Researcher: A lone tryptophan, flanked by proline and glutamate, marks this site on a secreted protein from Streptosporangiales.

The target sequence is: MVRSGVTLLAVLLLLSGTPQPAGTSRTFEDDAAQAVRTWRTSGAAQRWDDGLLPLGELSAMPPKVLRRIERDEEFGWKVAGPLPATPADAQVRWDDGTTRRVPVIGARQAMLEHSPWEGGDSGHADDESHHLTGATFTTMRLRTLRGMATVPAWRLRFSDLPGTIDQVAVDWDALGRLGDLVGEHVGGGGVSGFEALDERTLLVRYGYGACGHEPLDVRVRVSEHSDVVVLGTDVPDQGGGMCAGVGMSGEGVVGLEQPLGNRVVLSAGSGLPVLCGRMPVAC

The starting 64-residue minibinder is: MVLIWVHVENLKKKLTFDIWFDEDGTVEDYDEKKVKRKVYRYLKTLYSGFKREDFKLYIFPHEK

The two are predicted to dock like this:
């Protein structure tokens, strides 16, 4: 297995110990403590607990529409017809029958915020732009942390597409986004995922930079708390200075003192949740 | 299927994190554009005011 040379240089600078600002020489214990404090005080724990966190696609469209758009790397478009007024709020309904009213965004904003393509209401010439000619407020299916839900959406009509594009209409800014809430967190450890092997045993996947092609003896670290489990890695010191290293991956098994239960798993390096299984997947 | 590890650098907030997911293809022949689009969609859910230029993505395909 060989890693791409293009990604080595940028990853290596970040993974091989890029100098940190003065007064930020941190250990795993320091990073974990900061991640826990931020999780508890930023509103992130509450956002996680309400479960309206998208784990699936925010756009839905027929395969014909997708194939038409994927021929271009960008999707240049502009509003070319009247768009309906935006409701103040709308209902989310989970498959278990639970409902919640949420603020919503307008059709133009939904296309800007939730489109999977680069571009948007760009400066493309009119004859090169796709024309958004109408929109209908509707619903679509969305996988969330709490399970499958029926969420507010805009069904968008473009004059030159062989079908419509549905875009989620939930106002994520009004609810709070996890990345904004946990904020700036300068730390190490490239934990990328985990799987529960049993109630107290995790298989942890991680990445790091190495100044050669030899694997390092990377140790997985754990900090357990009543409400969170923080994971990180200790990467052996490879000497001073920068090097043209290699991105590496690995796995480690760790035991917990208590069952994982409903505790969120955080990365010490980012303070963000590490999802069980693969993104976008919940266990 | 191929396992995709993506190292994400948030240039504006000066932090990094990793994402791991399955994708169609092989280590030598997978749709990198599709991988990038999946990651950007995820980042849009995490951060207000999302701009692709605020992030660098480092993509590592991995044999399962």
């Amino acid at each position: 297995m060989v890693r791409s040379g293009v990604t080595l240089l940028a990853v290596l600078l970040l993974l091989s110990g890029t100098p940190q600002p003065a007064g930020t020489s941190r250990t795993f214990e320091d990073d974990a403590a900061q991640a826990v404090r931020t999780w508890r005080t930023s509103g992130a724990a509450q956002r996680w607990d309400d479960g309206l966190l998208p784990l699936g696609e925010l756009s839905a469209m027929p395969p014909k529409v997708l194939r038409r758009i994927e021929r271009d790397e960008e999707f240049g478009w502009k509003v070319a017809g009247p768009l309906p007024a935006t409701p103040a709020d709308a209902q989310v309904r989970w498959d278990d029958g639970t409902t919640r009213r949420v603020p919503v965004i307008g059709a133009r904003q939904a296309m800007l915020e939730h489109s999977p393509w680069e571009g948007g209401d760009s400066g493309h010439a009119d004859d090169e732009s796709h024309h958004l000619t109408g929109a209908t407020f509707t619903t679509m299916r969305l996988r969330t942390l709490r399970g499958m839900a029926t969420v507010p959406a805009w069904r968008l009509r473009f004059s030159d597409l062989p079908g419509t594009i549905d875009q989620v209409a939930v106002d994520w800014d009004a609810l709070g986004r996890l990345g904004d809430l946990v904020g700036e967190h300068v730390g190490g450890g490239g934990v990328s995922g985990f799987e529960a092997l049993d109630e107290r045993t995790l298989l942890v996947r991680y990445g790091y930079g190495a100044c050669g092609h030899e694997p390092l003896d990377v140790r997985v670290r754990v900090s357990e708390h009543s409400d969170v489990v923080v994971l990180g890695t200790d990467v052996p010191d490879q000497g001073g200075g920068m090097c043209a290293g290699v991105g590496m991956s690995g796995e480690g098994v760790v035991g917990l003192e208590q069952p994982l239960g409903n505790r969120v798993v955080l990365s010490a390096g980012s303070g963000l949740p590490v999802l069980c299984g693969r993104m976008p997947v919940a266990c | 299927m191929v396992l995709i590890w993506v190292h994400v650098e948030n240039l504006k907030k000066k932090l990094t994190f990793d994402i791991w997911f399955d994708e169609d293809g092989t280590v030598e022949d997978y749709d990198e554009k599709k991988v990038k689009r999946k990651v950007y969609r995820y980042l849009k859910t995490l951060y207000s005011g999302f701009k692709r230029e605020d992030f660098k993505l480092y993509i590592f395909p991995h044999e399962k």

Modeller: Every structure and binding verdict here comes from computation rather than experiment.

Researcher: Binder loop residue Lys14 only grazes target Val186. If I introduce Lys14→Thr, does predicted binding go down?

Modeller: No, it rises sharply, and this variant becomes the parent sequence. Thr14 hydrogen-bonds to target Glu184, though binder Leu3 loses target Arg278. A short polar residue probably fits this target loop better than a long, flexible one.

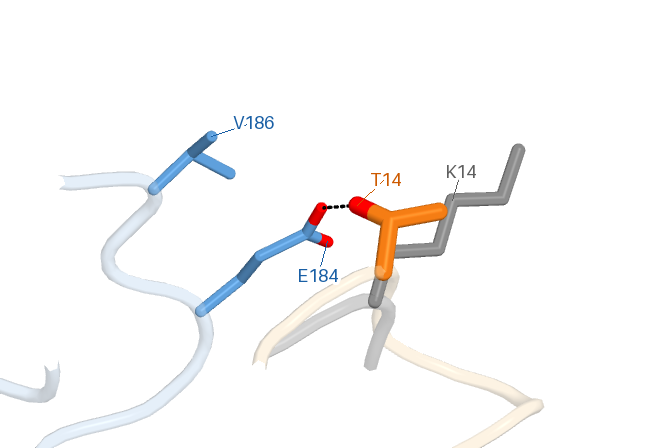
Lys14→Thr beside target Glu184 and Val186, with the old side chain gray, the new one orange and target residues blue. These views use one predicted model apiece and draw its polar contacts as dashes; only those that persist from model to model count as bonds in the text.

Researcher: Binder Tyr30, in a loop, has no lasting target contact. Does binding survive Tyr30→Leu intact?

Modeller: No, it is predicted to weaken, so tyrosine stays. Leucine finds no partner either. Binder Lys13 loses target Glu184, while binder Lys64 moves away from the like charge of target Arg278. These indirect changes don't clearly explain the result.

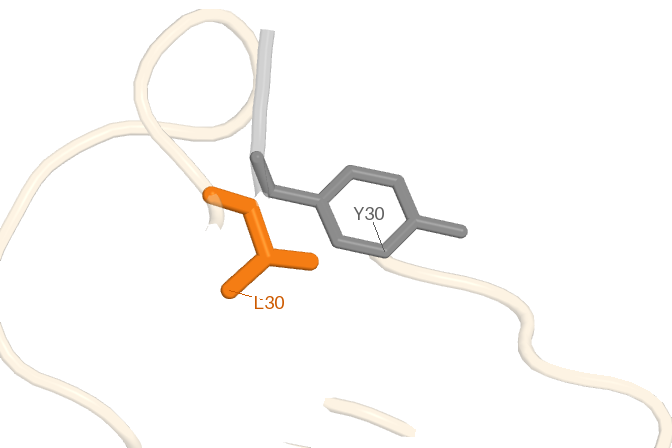
Tyr30→Leu, with no target residue near enough to draw.

Researcher: On the binder's second strand, Trp20 hydrogen-bonds to target Ser192 and the Met279 backbone, and rests against Ser192, Arg205 and Ser249. Is Trp20→Phe neutral for binding?

Modeller: No, it is predicted to be severely detrimental and is dropped. Phenylalanine still touches both target serines but loses Arg205 and the hydrogen bonds, and binder Asp18 loses target Ser192. A bulky ring with no donor seems ill suited to this polar patch.

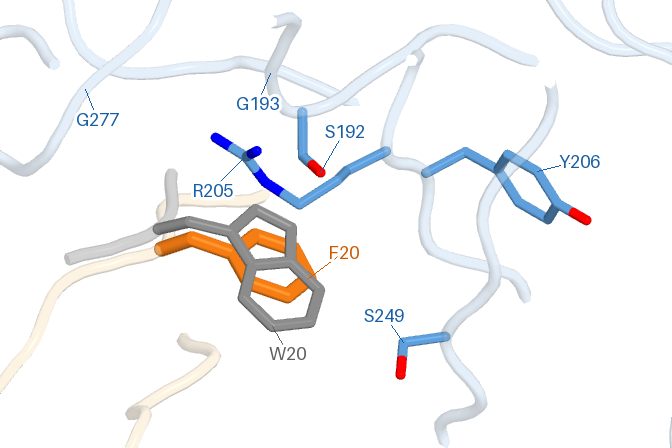
Trp20→Phe near target Ser192, Arg205 and Ser249.

Researcher: Binder loop residue Tyr47 lies against target Gly179. Which binds more strongly, Tyr47→Phe or the parent sequence?

Modeller: Neither; the predictions look equivalent, and tyrosine remains. Phenylalanine keeps that contact, suggesting the hydroxyl adds little.

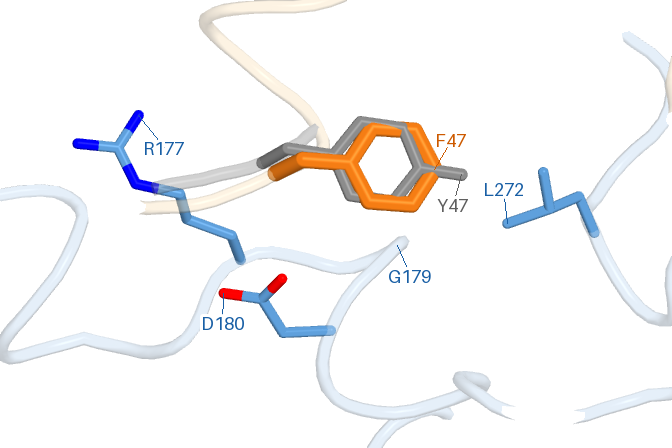
Tyr47→Phe near target Gly179 and Asp180.

Researcher: Thr16, on the binder's second strand, brushes target Gly269 and Ser270. Does binding fall with Thr16→Val?

Modeller: Yes, predicted binding drops, so threonine stays. Valine makes no stable contact, the binder shifts, and its Phe21 and Asp22 lose target Met279 and Arg278. Since valine is similar in shape, threonine's hydroxyl may help position the binder.

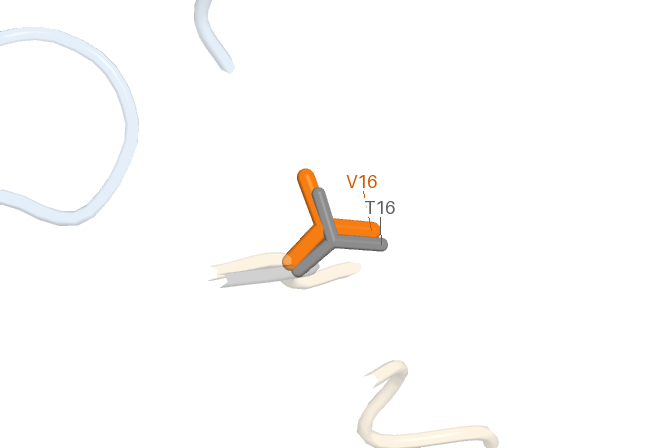
Trading threonine for valine in Thr16→Val, with no target residue close enough to show.

Researcher: Binder Trp20 still contacts target Ser192, Arg205, Ser249 and Met279. Does binding survive Trp20→Ser intact?

Modeller: Yes, and it is predicted to improve, so Ser20 joins Thr14 in the parent sequence. Serine pairs backbone to backbone with target Ser192 and also hydrogen-bonds to Ser192 and Arg205. Binder Trp5 gains target Tyr208 and binder Asp18 bonds to the target Gly190 backbone, though binder Ile19 loses target Met279. Serine probably lets the strands approach while offering the hydrogen bonding that phenylalanine lacks.

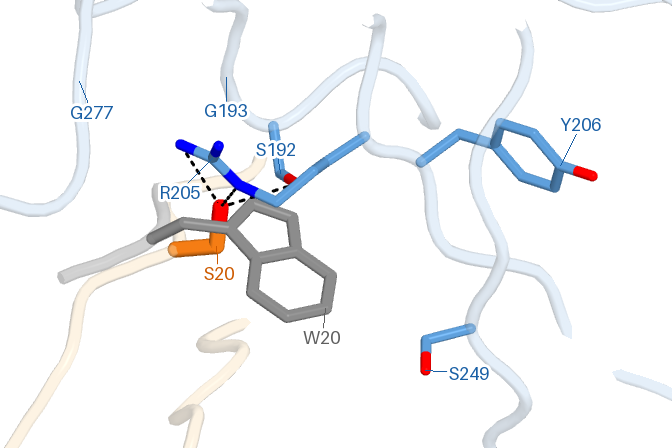
Trp20→Ser near target Ser192, Arg205 and Ser249.

Researcher: Thr45, in the binder's helix, touches target Pro54. Is Thr45→Ile a neutral substitution?

Modeller: Yes, neutral in the prediction, and it isn't kept. Isoleucine reaches target Leu58 too, but binder Arg52 loses its hydrogen bond to the target Pro116 backbone, perhaps offsetting the gain.

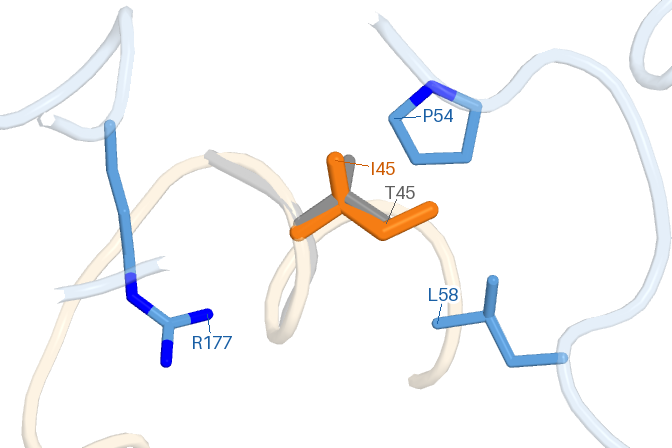
Thr45→Ile near target Pro54, Leu58 and Arg177.

Researcher: In the same helix, Tyr42 leans on target Leu275. How does Tyr42→His rank against the parent sequence?

Modeller: Their computed binding is about equal, so Tyr42 stays. Histidine also meets target Leu275, and either ring apparently suffices, even though binder Arg37 and Arg52 lose polar links.

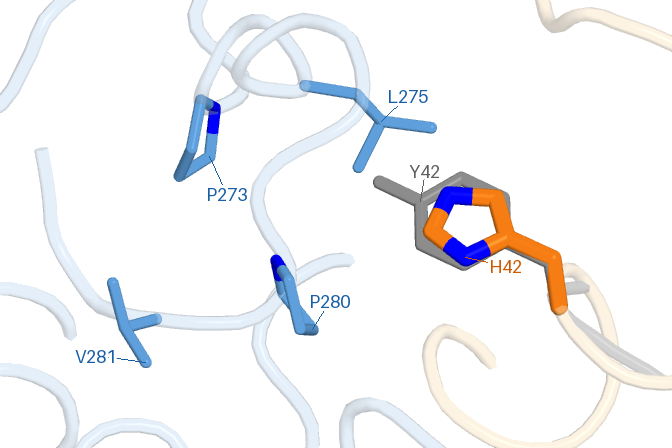
Tyr42→His near target Pro273 and Leu275.

Researcher: Phe17, on the binder's second strand, sits against target Leu272. If I introduce Phe17→Leu, does binding go down?

Modeller: No, predicted binding goes up, and Leu17 enters the parent sequence. Leucine merely skims target Ser270, but the binder repositions and its His62 hydrogen-bonds to the target Gly247 backbone. Binder Asp18 and Arg37 lose bonds to target Gly190 and Glu70. The benefit may come from overall fit, as leucine's own contacts don't explain it.

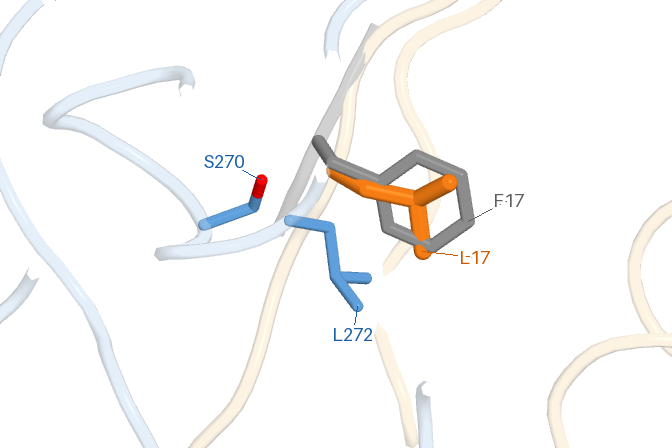
Phe17→Leu near target Ser270 and Leu272.

Researcher: Leu46, ending the binder's helix, makes backbone hydrogen bonds with target Gly179 and Asp180. Does binding come through Leu46→Ser intact?

Modeller: No, modelled binding weakens, and leucine is retained. The backbone bonds persist, but binder Lys33 loses its salt bridge to target Glu73. Leucine favors helices more than serine does and may steady this segment.

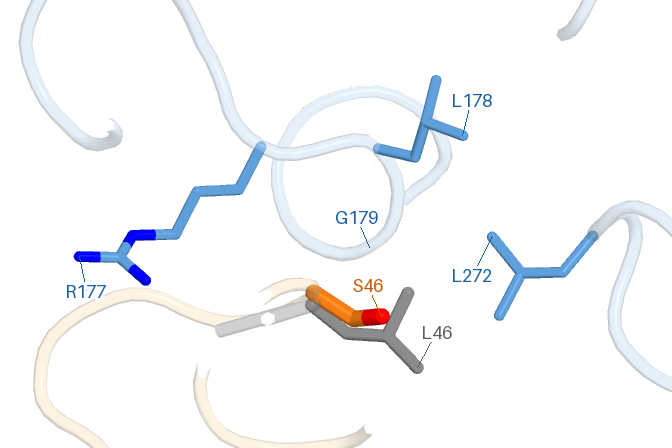
Leu46→Ser near target Leu178, Gly179 and Leu272.

Researcher: Binder loop residue Ser48 hydrogen-bonds to target Asp180 through both backbone and side chain. Is Ser48→Lys neutral?

Modeller: Yes, it is predicted to be, and serine stays. Lysine keeps the backbone bond and trades the other for contact with target Asp173, possibly an even exchange.

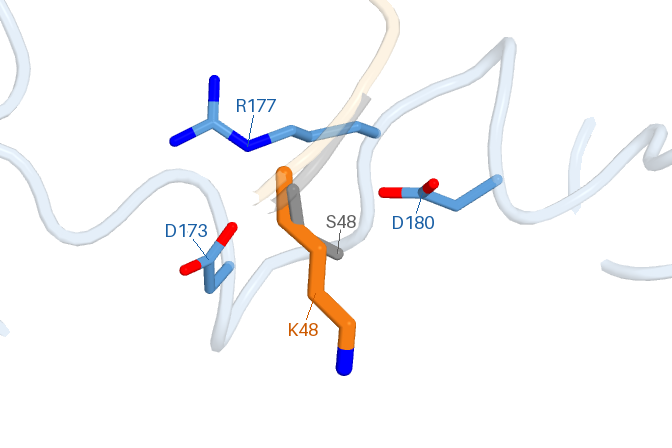
Ser48→Lys near target Asp173, Arg177 and Asp180.

Researcher: On the binder's third strand, His62 touches target Met248 and hydrogen-bonds to Gly247 and Ser249. Which binds more strongly, His62→Glu or the parent sequence?

Modeller: Neither, by prediction, so histidine remains. Glutamate keeps only the bond to target Ser249, which suggests the other contacts are dispensable.

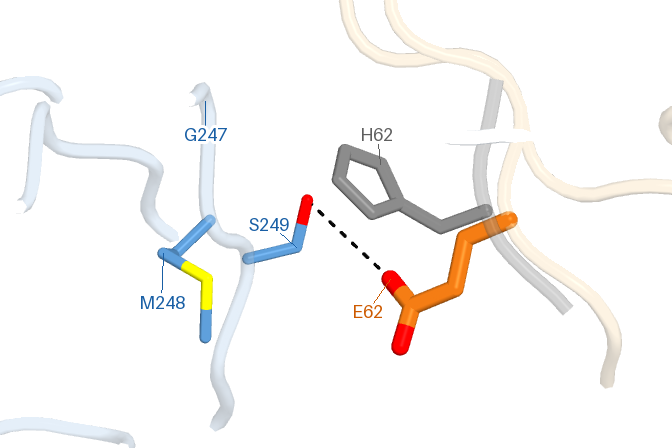
His62→Glu near target Gly247, Met248 and Ser249.

Researcher: Lys33, in the binder's helix, forms a salt bridge with target Glu73. Does binding drop with Lys33→His?

Modeller: No, it is expected to hold steady, and the parent sequence stands. Histidine hardly reaches target Glu73, so that bridge probably contributes little and is unlikely by itself to explain the Leu46→Ser result.

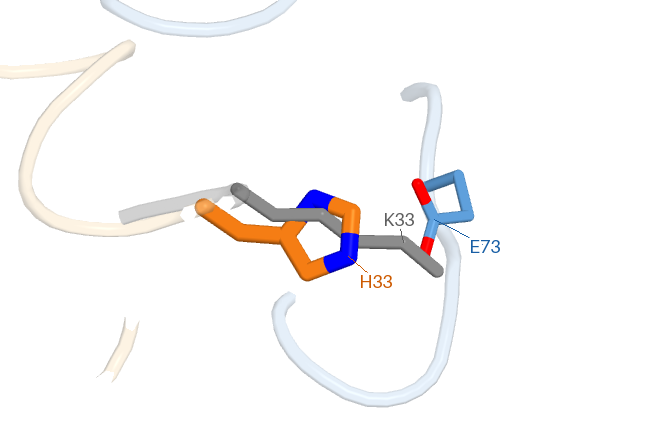
Lys33→His near target Glu73.

Researcher: Phe60, on the binder's third strand, covers target Gly247. Does binding survive Phe60→Tyr?

Modeller: Yes, predicted binding is essentially unchanged, and phenylalanine stays. Tyrosine covers the same glycine, so the ring presumably does the work.

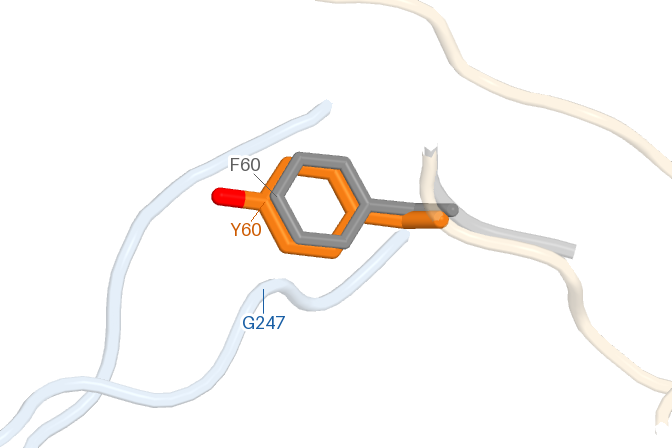
Phe60→Tyr near target Gly247.

Researcher: Which design ranks highest overall?

Modeller: The one carrying Lys14→Thr, Phe17→Leu and Trp20→Ser. It is predicted to bind far better than the start, with a confidently modelled interface.

Its sequence is: MVLIWVHVENLKKTLTLDISFDEDGTVEDYDEKKVKRKVYRYLKTLYSGFKREDFKLYIFPHEK

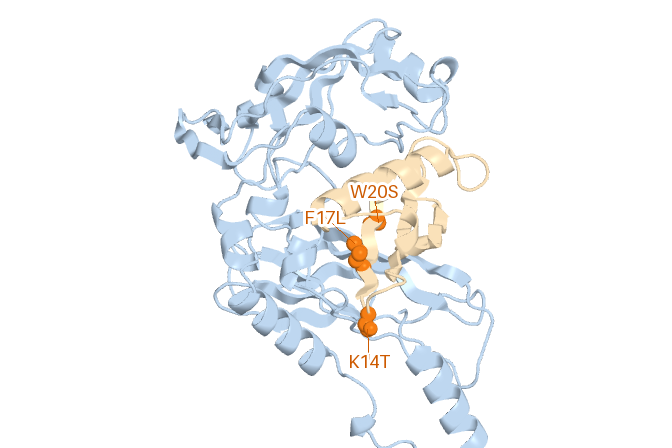
The final complex, with the target pale blue, the binder pale orange and side chains that differ from the start as orange spheres.

Researcher: What does this target want from a binder?

Modeller: The predictions favor small hydrogen-bonding residues at binder positions 14 and 20: threonine beside target Glu184, and serine against target Ser192 and Arg205. They also prefer leucine to phenylalanine at 17. Binder Trp5 and Phe60 lay aromatic rings around target Gly247, binder Leu46 and Ser48 hold target Gly179 and Asp180 largely through the backbone, and binder Arg41 and Arg52 pair with target Glu57 and Glu118, although no variant tests Trp5 or those arginines.

Binder positions 33, 42, 45, 47, 48, 60 and 62 tolerate the substitutions described without gaining from them. The predictions disfavor valine at 16, leucine at 30, serine at 46 and, above all, phenylalanine at 20.